Engineer: The target is an Arm DNA-binding domain-containing protein from Acetobacteraceae, and the chain here may be just one domain of it. The binder is a 79-residue minibinder.
Target sequence: MHPVEEAIPRISKRIIATLQPAEKDYIVSDDQVAGFALRVWPSGRMSYVVHYRSNGRFRRYTIGHHGPWTADKACDEAIKILAQRSGRAHPTPGRSFPSACGG
Starting binder: QLSVELFIFDMKQIGIEDARKFRKMERELREAYREGKLSSSGLYMLQSILNEIIDKGFTEKELVRAFEEALRFIRRLEQ

Predicted structure:
């Protein structure tokens, strides 16, 4: 029995600085914007992505690389993309803030 | 630092719509972990397999099938 659950992170500059590459690429999902995530490559390169469904199939759209894109900008873009491409238009309401993006 | 809880959260975020199938996947994952048949390495392997399926744009049915097959394989490896 494990009473402690790890907090689901918001993608931010601070969290990104703690991420380590692995043998395979992996995903870190944002805790505020459903479908928004960071993809971490074995090289240490990182990309912001958005997950959604289209025609019954999973889709992953790459926004851009971390560096030229900041977490805040990528989060804003993810919200826009989700509104356009899927029914996943809004972050889960836990606060009244218009933007759930942070970094 | 992938954990079972983070893995489950990630599965939820990719948009599995069949709640019964999702609960079954979640239960099977937790059982394997609790029984000591799903190490950190096994969890990363499982994540990598699902990540590839998402990249290829497969359906939910295909993802669920791949998950079950991969987990079964990993459990045999990590006894």
């Amino acid at each position: 029995m494990h009473p402690v659950e790890e907090a689901i992170p918001r993608i931010s500059k601070r969290i990104i600085a703690t991420l380590q590459p692995a043998e395979k690429d992996y995903i870190v999902s944002d805790d505020q914007v459903a479908g928004f995530a960071l993809r971490v490559w074995p090289s240490g390169r990182m990309s912001y992505v958005v997950h959604y469904r289209s025609n019954g199939r999973f889709r992953r759209y790459t926004i851009g690389h971390h560096g030229p894109w900041t977490a805040d900008k990528a989060c804003d873009e993810a919200i826009k993309i989700l509104a356009q491409r899927s029914g996943r238009a809004h972050p889960t309401p836990g606060r009244s803030f218009p933007s759930a993006c942070g970094g | 630092q992938l954990s079972v809880e983070l893995f489950i959260f990630d599965m939820k975020q990719i948009g599995i719509e069949d709640a019964r199938k999702f609960r079954k996947m979640e239960r099977e994952l937790r059982e394997a972990y609790r029984e000591g048949k799903l190490s950190s390495s096994g969890l990363y392997m499982l994540q990598s397999i699902l990540n590839e399926i998402i990249d290829k744009g497969f359906t939910e049915k295909e993802l669920v099938r791949a998950f079950e097959e991969a987990l079964r394989f990993i459990r045999r490896l990590e006894q």
What does the site look like?

Analyst: It is a set of target strands with the loops beside them. One part is rich in arginine: R39, R53, R57, R59 and R60, with F58 among them. Another holds I8, Y26, I27, V28 and S29, near the acids D25, D30 and D31. In the starting model, helix 1 of the binder lies along the S29 side, with F9, D10 and Q13 facing it. Helices 3 and 4 cover the arginines, where D55 pairs with R39 and R60, and E60 with R53. All of this, structures and effects alike, is computed by a structural model: likely, but not verified by experiment.

Engineer: Start on helix 1. What does the mutant F9Y/D10N do?

Analyst: It is predicted to impair binding, so the starting design remains the current lead. F9 rests against target I8, S29, D30 and D31; Y9 keeps I8 and S29 but loses both acids. N10 still hydrogen-bonds to S29 and adds a bond to the backbone of I27. The loss may therefore lie with tyrosine's extra hydroxyl, though the pair doesn't separate the two mutations.

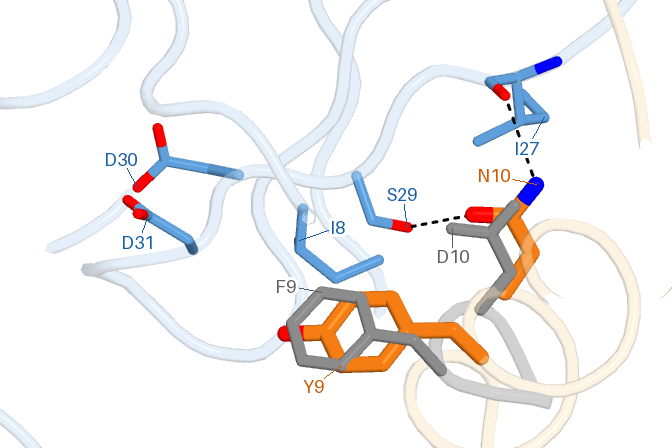
Close-up of F9Y/D10N, with the old side chains gray, the new ones orange, and target residues I8, I27, S29, D30 and D31 blue. Each close-up shows one of several predicted models, with close polar atoms joined by dashes; a bond that most other predictions lack is treated as absent in the text.

Engineer: And F9Y/N51A/E60Y, which spans helices 1, 3 and 4?

Analyst: This mutant is predicted to impair binding strongly. The model can't place it with confidence, so its new contacts are unreadable. In the lead, N51 hydrogen-bonds to target D25 and R60, while E60 pairs with R53 and touches F58. A likely factor is that alanine and tyrosine can't replace those polar and charged links, but the blame can't be divided among the three.

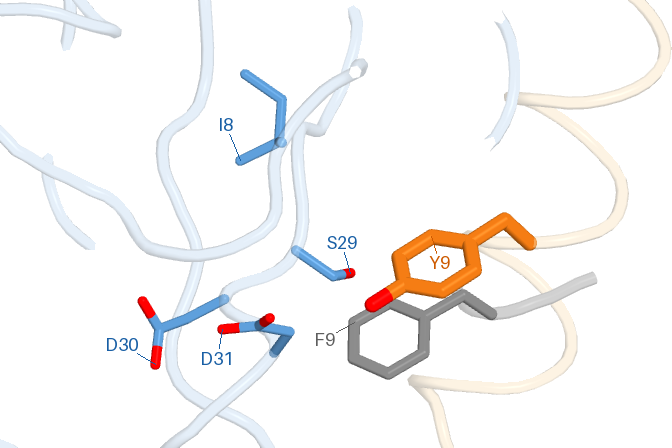
Close-up of F9Y near target residues I8, S29, D30 and D31.

Engineer: Back to helix 1 for D10N/Q13N. How does that fare?

Analyst: Binding is predicted to improve, and both mutations carry forward into the current lead. N10 keeps its bond to target S29 and gains bonds to the backbone of I27 and S29. Q13 lies against S29 and A34; N13 lies against S29 and G35, and its side chain bonds to H51 and the backbone of F36. Perhaps the shorter amide suits this close-set, polar patch better. L6 loses its touch on I8.

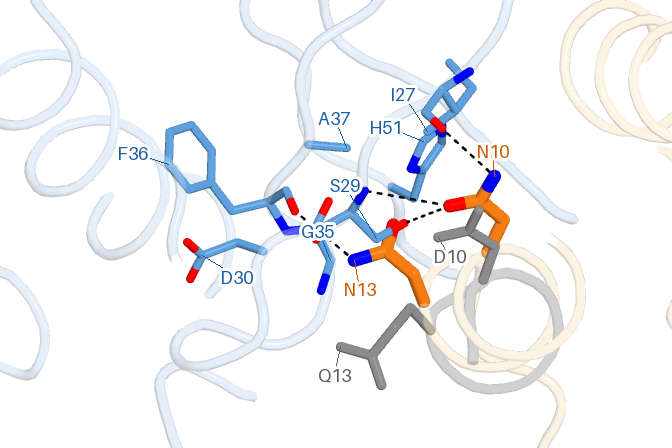
Close-up of D10N/Q13N near target residues I27, S29, D30, G35, F36, A37 and H51.

Engineer: With N10 and N13 in place, what about E5Q/L6F/N13E?

Analyst: A large drop: the mutant is predicted to impair binding strongly, and the model finds no reliable placement for it. E5 has only a light touch on the target, and L6 sits against V28. N13 has the most to lose, namely its bonds to H51 and the F36 backbone. Glutamate's greater length and charge may not fit there, though L6F could also contribute.

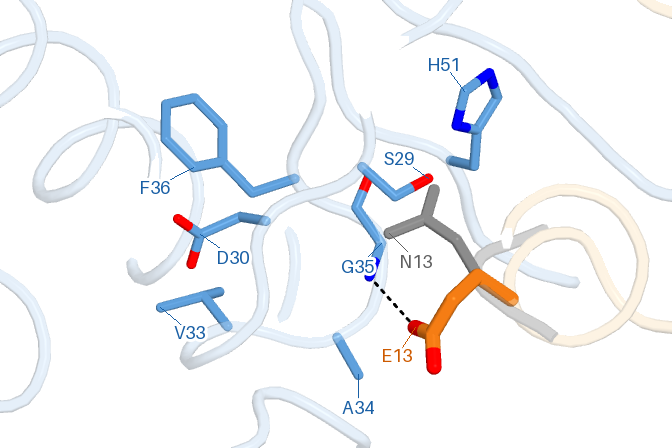
Close-up of N13E near target residues S29, D30, V33, A34, G35, F36 and H51.

Engineer: Next, E17Q/Y44L, one in a loop and one on helix 3.

Analyst: Predicted to impair binding, by a plain margin. Q17 still lies against target R53, as E17 does. Y44 rests on A22 and Y26, whereas L44 only grazes A22, E23 and K24. The likelier cause is the loss of an aromatic ring beside Y26, though giving up the negative charge next to R53 may matter too.

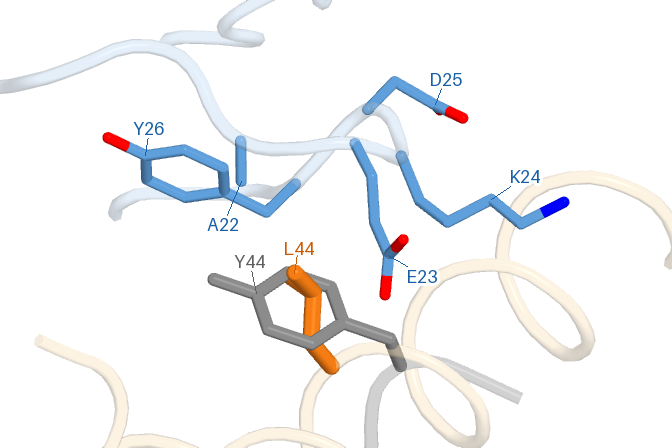
Close-up of Y44L near target residues A22, E23, K24, D25 and Y26.

Engineer: What does I16L/I54V do?

Analyst: It is predicted to improve binding, and the current lead now carries L16 and V54 as well. L16 grazes target R53 and F58 just as I16 does. I54 touches H51, R59 and R60; V54 touches F58 and R60. One possibility is that the smaller valine lets helix 3 settle better. N13 also gains bonds to S29 and the G35 backbone, so the benefit can't be pinned on one mutation.

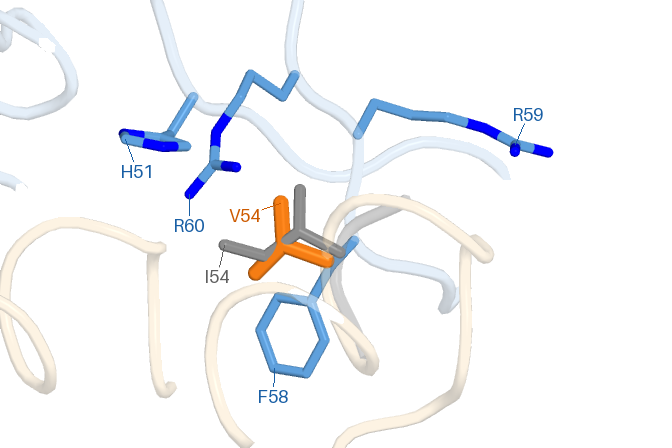
Close-up of I54V near target residues H51, F58, R59 and R60.

Engineer: Now N13L/L63Y.

Analyst: Binding is predicted to be strongly impaired, with no trustworthy pose to inspect. N13's side chain bonds to target S29 and to the backbone of G35 and F36, and leucine can't hydrogen-bond at all, which probably hurts. L63 rests on F58, and a bulkier, more polar tyrosine there may add to the damage.

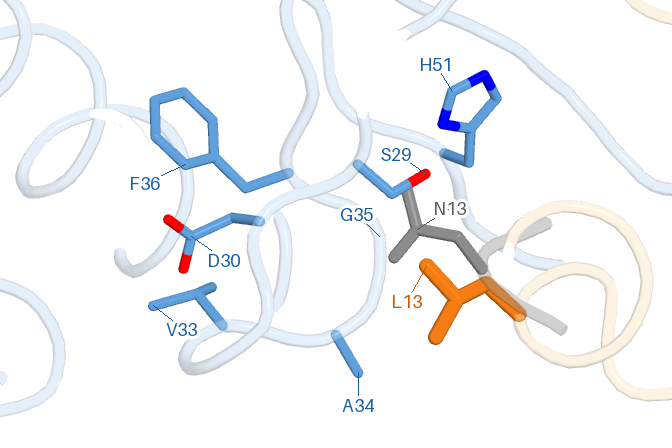
Close-up of N13L near target residues S29, D30, V33, A34, G35, F36 and H51.

Engineer: Y44 comes up again in L16N/Y44W. What happens?

Analyst: This one, too, is predicted to impair binding strongly. Yet W44 keeps A22 and Y26 and adds K24, so its own contacts don't account for the fall. N16 loses the light touch on target F58. The clearer losses are at N13, which lets go of G35 and the F36 backbone. Why that follows from these two mutations isn't evident from the contacts.

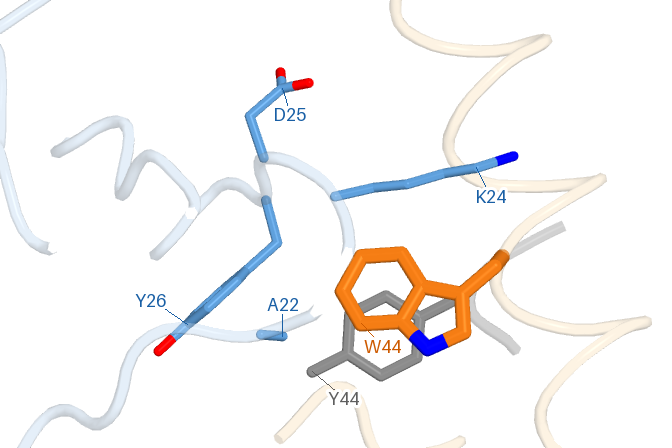
Close-up of Y44W near target residues A22, K24, D25 and Y26.

Engineer: And T59E/E60V, opposite the arginines?

Analyst: It is predicted to impair binding by a large margin, despite a new salt bridge. E59 pairs with target R57, which T59 merely touches. V60 still lies against R53 and F58 but gives up the salt bridge to R53. Losing that charge may cost more than E59 gains. N13's bonds to S29 and the G35 backbone disappear as well.

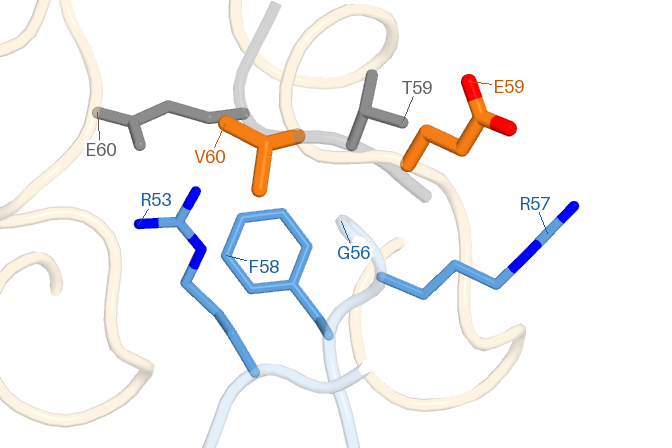
Close-up of T59E/E60V near target residues R53, G56, R57 and F58.

Engineer: Does N13S/F58W change anything?

Analyst: Hardly: binding is predicted to stay about the same, and the lead is kept. That is surprising from the contacts, since S13 loses N13's hydrogen bonds and merely brushes S29, G35, H51 and R88. W58 keeps the backbone pairing with the target's own F58, which doesn't depend on the side chain. Tryptophan may offset the loss at 13, but the pair can't show that.

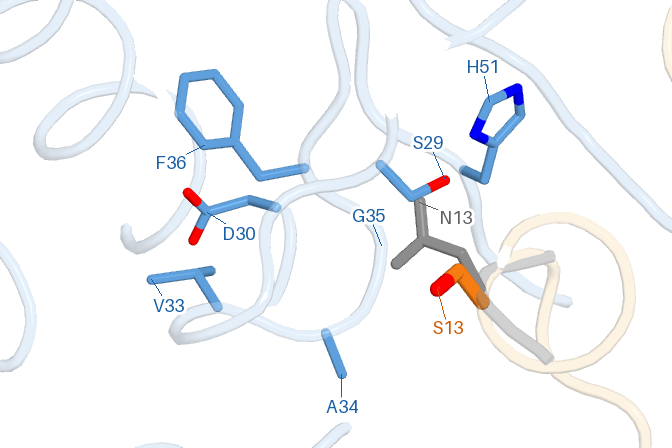
Close-up of N13S near target residues S29, D30, V33, A34, G35, F36 and H51.

Engineer: Then Q47N/E60K.

Analyst: Predicted to impair binding strongly, with no dependable placement. E60 pairs with target R53 and rests on F58. Lysine would set a positive charge facing a positive one, a plausible reason for the fall. Q47, which lies against Y26 and I27, becomes a shorter asparagine, and its share is unknown.

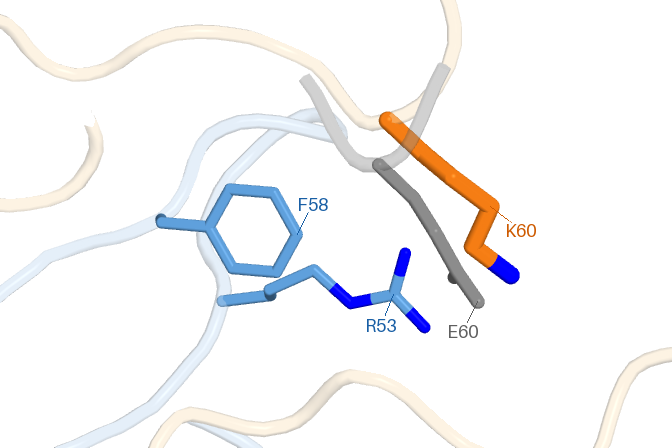
Close-up of E60K near target residues R53 and F58.

Engineer: What about G15Q/Q47L/G57M, which replaces two loop glycines?

Analyst: The mutant is predicted to be far weaker than the lead, and its pose is uncertain. G15 and G57 use their backbones to hydrogen-bond to target R53 and R57. Any side chain at these turns may restrict the backbone shape those bonds need. Q47L removes a polar group beside Y26 and I27, so it could share the blame.

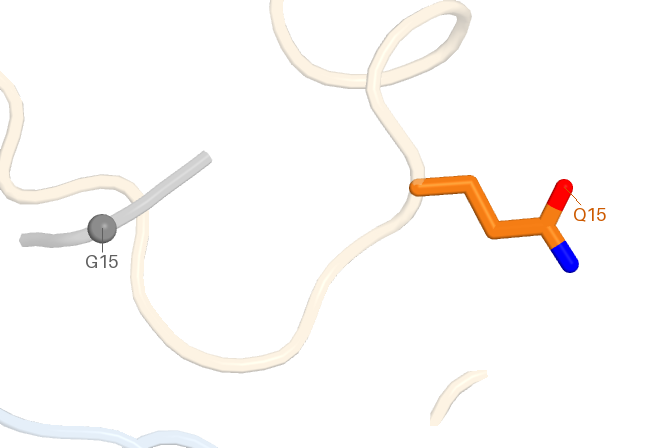
Close-up of G15Q, with the variant laid onto the earlier design's pose and no target residue close enough to be drawn.

Engineer: Next, D55P/F58Y.

Analyst: A strong impairment of binding is predicted. D55 forms salt bridges with target R39 and R60, and P55 only grazes R60. The missing negative charge is the likeliest cause. Y58 keeps the backbone pairing with the target's F58, so nothing in its contacts points to harm, although it isn't tested alone.

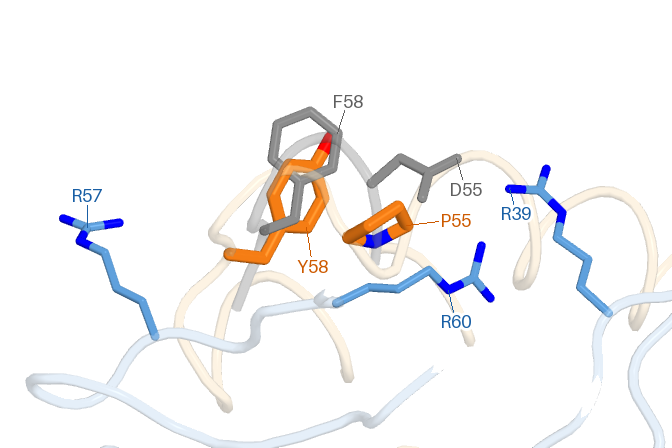
Close-up of D55P/F58Y near target residues R39, R57 and R60.

Engineer: And L6M/F7L/E52R?

Analyst: Binding is predicted to improve, and all three mutations join the current lead. The contacts don't really explain it. L6 sits against target I8 and V28, while M6 moves to Y26. Positions 7 and 52 have no steady contact with the target before or after, and E5 now lies near E6, a like charge. Any gain from 7 or 52 might come from within the binder, but that is a guess.

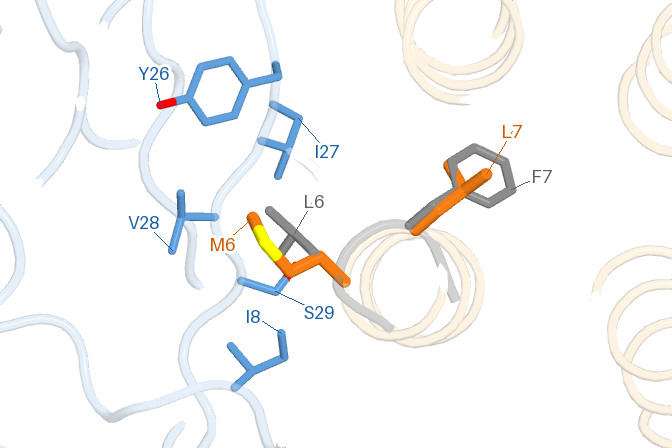
Close-up of L6M/F7L near target residues I8, Y26, I27, V28 and S29.

Engineer: With those in, what does I14K/E60M do?

Analyst: It is predicted to impair binding severely, and the model can't settle on a pose. I14 rests against target H51 and F58, where a charged lysine probably fits poorly. E60M also gives up the salt bridge to R53, so both mutations remain suspects.

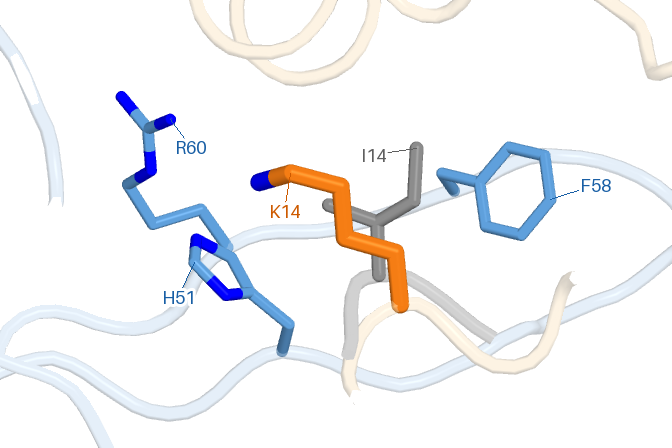
Close-up of I14K near target residues H51, F58 and R60.

Engineer: N10S/N13Q returns to the asparagines.

Analyst: Binding is again predicted to drop sharply, without a reliable pose. N10 bonds to S29 and to the backbone of I27 and S29; N13 bonds to S29 and to the backbone of G35 and F36. Serine's shorter side chain may not reach all of N10's partners. How much Q13 adds is unclear, as the starting design also has glutamine there.

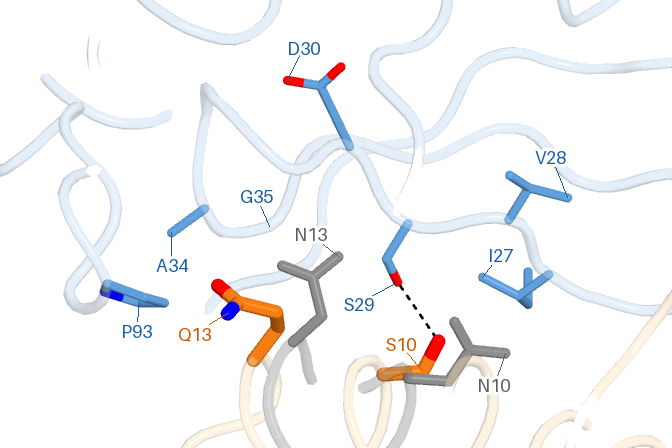
Close-up of N10S/N13Q near target residues I27, V28, S29, D30, A34, G35 and P93.

Engineer: What about E5I/F9Y/L63N?

Analyst: Predicted to impair binding strongly, and the placement is not reliable. E5I removes the like charge near target E6, which doesn't rescue the mutant. L63 rests on F58, and a polar asparagine probably suits that ring less well. F9Y puts the contacts with I8, S29, D30 and D31 at risk too.

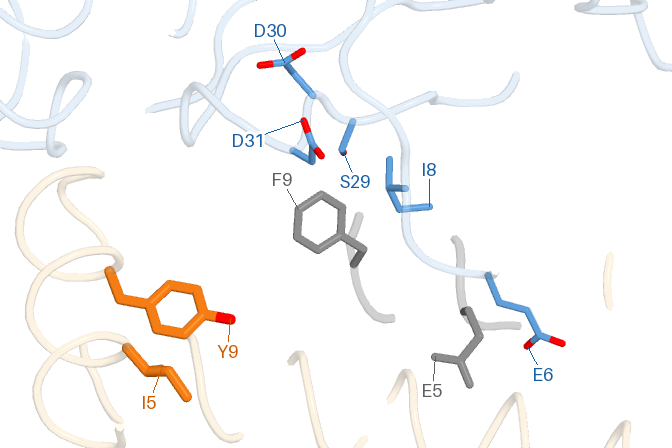
Close-up of E5I/F9Y near target residues E6, I8, S29, D30 and D31, with the variant laid onto the earlier design's pose.

Engineer: E5Y/I14V, then?

Analyst: No real change in binding is predicted, so the lead stays. V14 still lies against target H51 and F58, presumably because it remains greasy and similar in shape. Y5 grazes I8 and no longer faces E6 with a like charge. N13 swaps its bonds to S29 and the G35 backbone for one to H51.

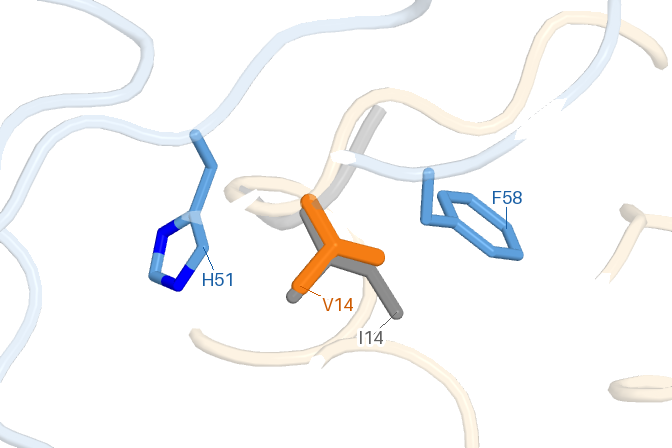
Close-up of I14V near target residues H51 and F58.

Engineer: And Q47L/D55N/L63Y?

Analyst: It is predicted to impair binding by a wide margin, with no pose to rely on. D55 pairs with target R39 and R60, and asparagine, though similar in size, has no charge to offer them. That is a likely contributor, but Q47L and L63Y alter contacts with Y26, I27 and F58 at the same time.

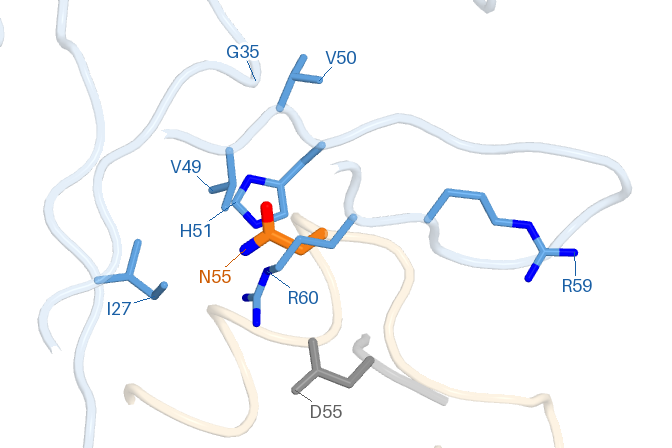
Close-up of D55N near target residues I27, G35, V49, V50, H51, R59 and R60, with the variant laid onto the earlier design's pose.

Engineer: Which design is the overall best?

Analyst: The one carrying L6M, F7L, D10N, Q13N, I16L, E52R and I54V. It is predicted to bind far better than the starting design.
Final binder: QLSVEMLIFNMKNIGLEDARKFRKMERELREAYREGKLSSSGLYMLQSILNRIVDKGFTEKELVRAFEEALRFIRRLEQ

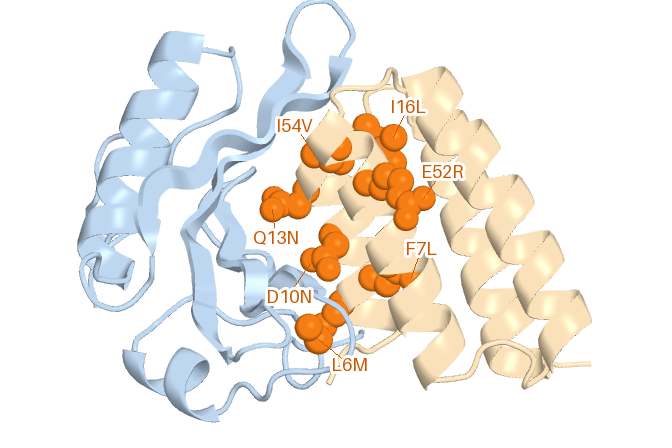
The whole final complex, with the target pale blue, the binder pale orange, and the side chains that differ from the start shown as orange spheres.

Engineer: So what does this target want from a binder?

Analyst: The predictions favor three things. First, negative charge against the arginines: D55 for R39 and R60, and E60 for R53. Every replacement tried at either position falls in a strongly impaired mutant, though always with other mutations.

Second, compact polar side chains on helix 1. Asparagine at 10 and 13 reaches S29 and the nearby backbone. At 13, glutamate, leucine and glutamine all appear in strongly impaired mutants, while serine, paired with F58W, holds level.

Third, well-matched greasy and aromatic contacts. Position 14 accepts isoleucine or valine, and lysine is a poor prospect. Leucine at 63 suits target F58 better than tyrosine or asparagine seems to. Phenylalanine at 9 looks safer than tyrosine, and tyrosine at 44 safer than leucine or tryptophan. Valine at 54 belongs to an improved pair.

It also seems wise to keep N51, Q47 and the glycines at 15 and 57, though the evidence there is thinner. Avoid removing or reversing the charges that face the arginines, and avoid assuming that an added contact helps: T59E gains a salt bridge and Y44W a neighbor, yet both sit in mutants predicted to be much weaker. Since no mutation is tested alone, each of these preferences remains a lead to check.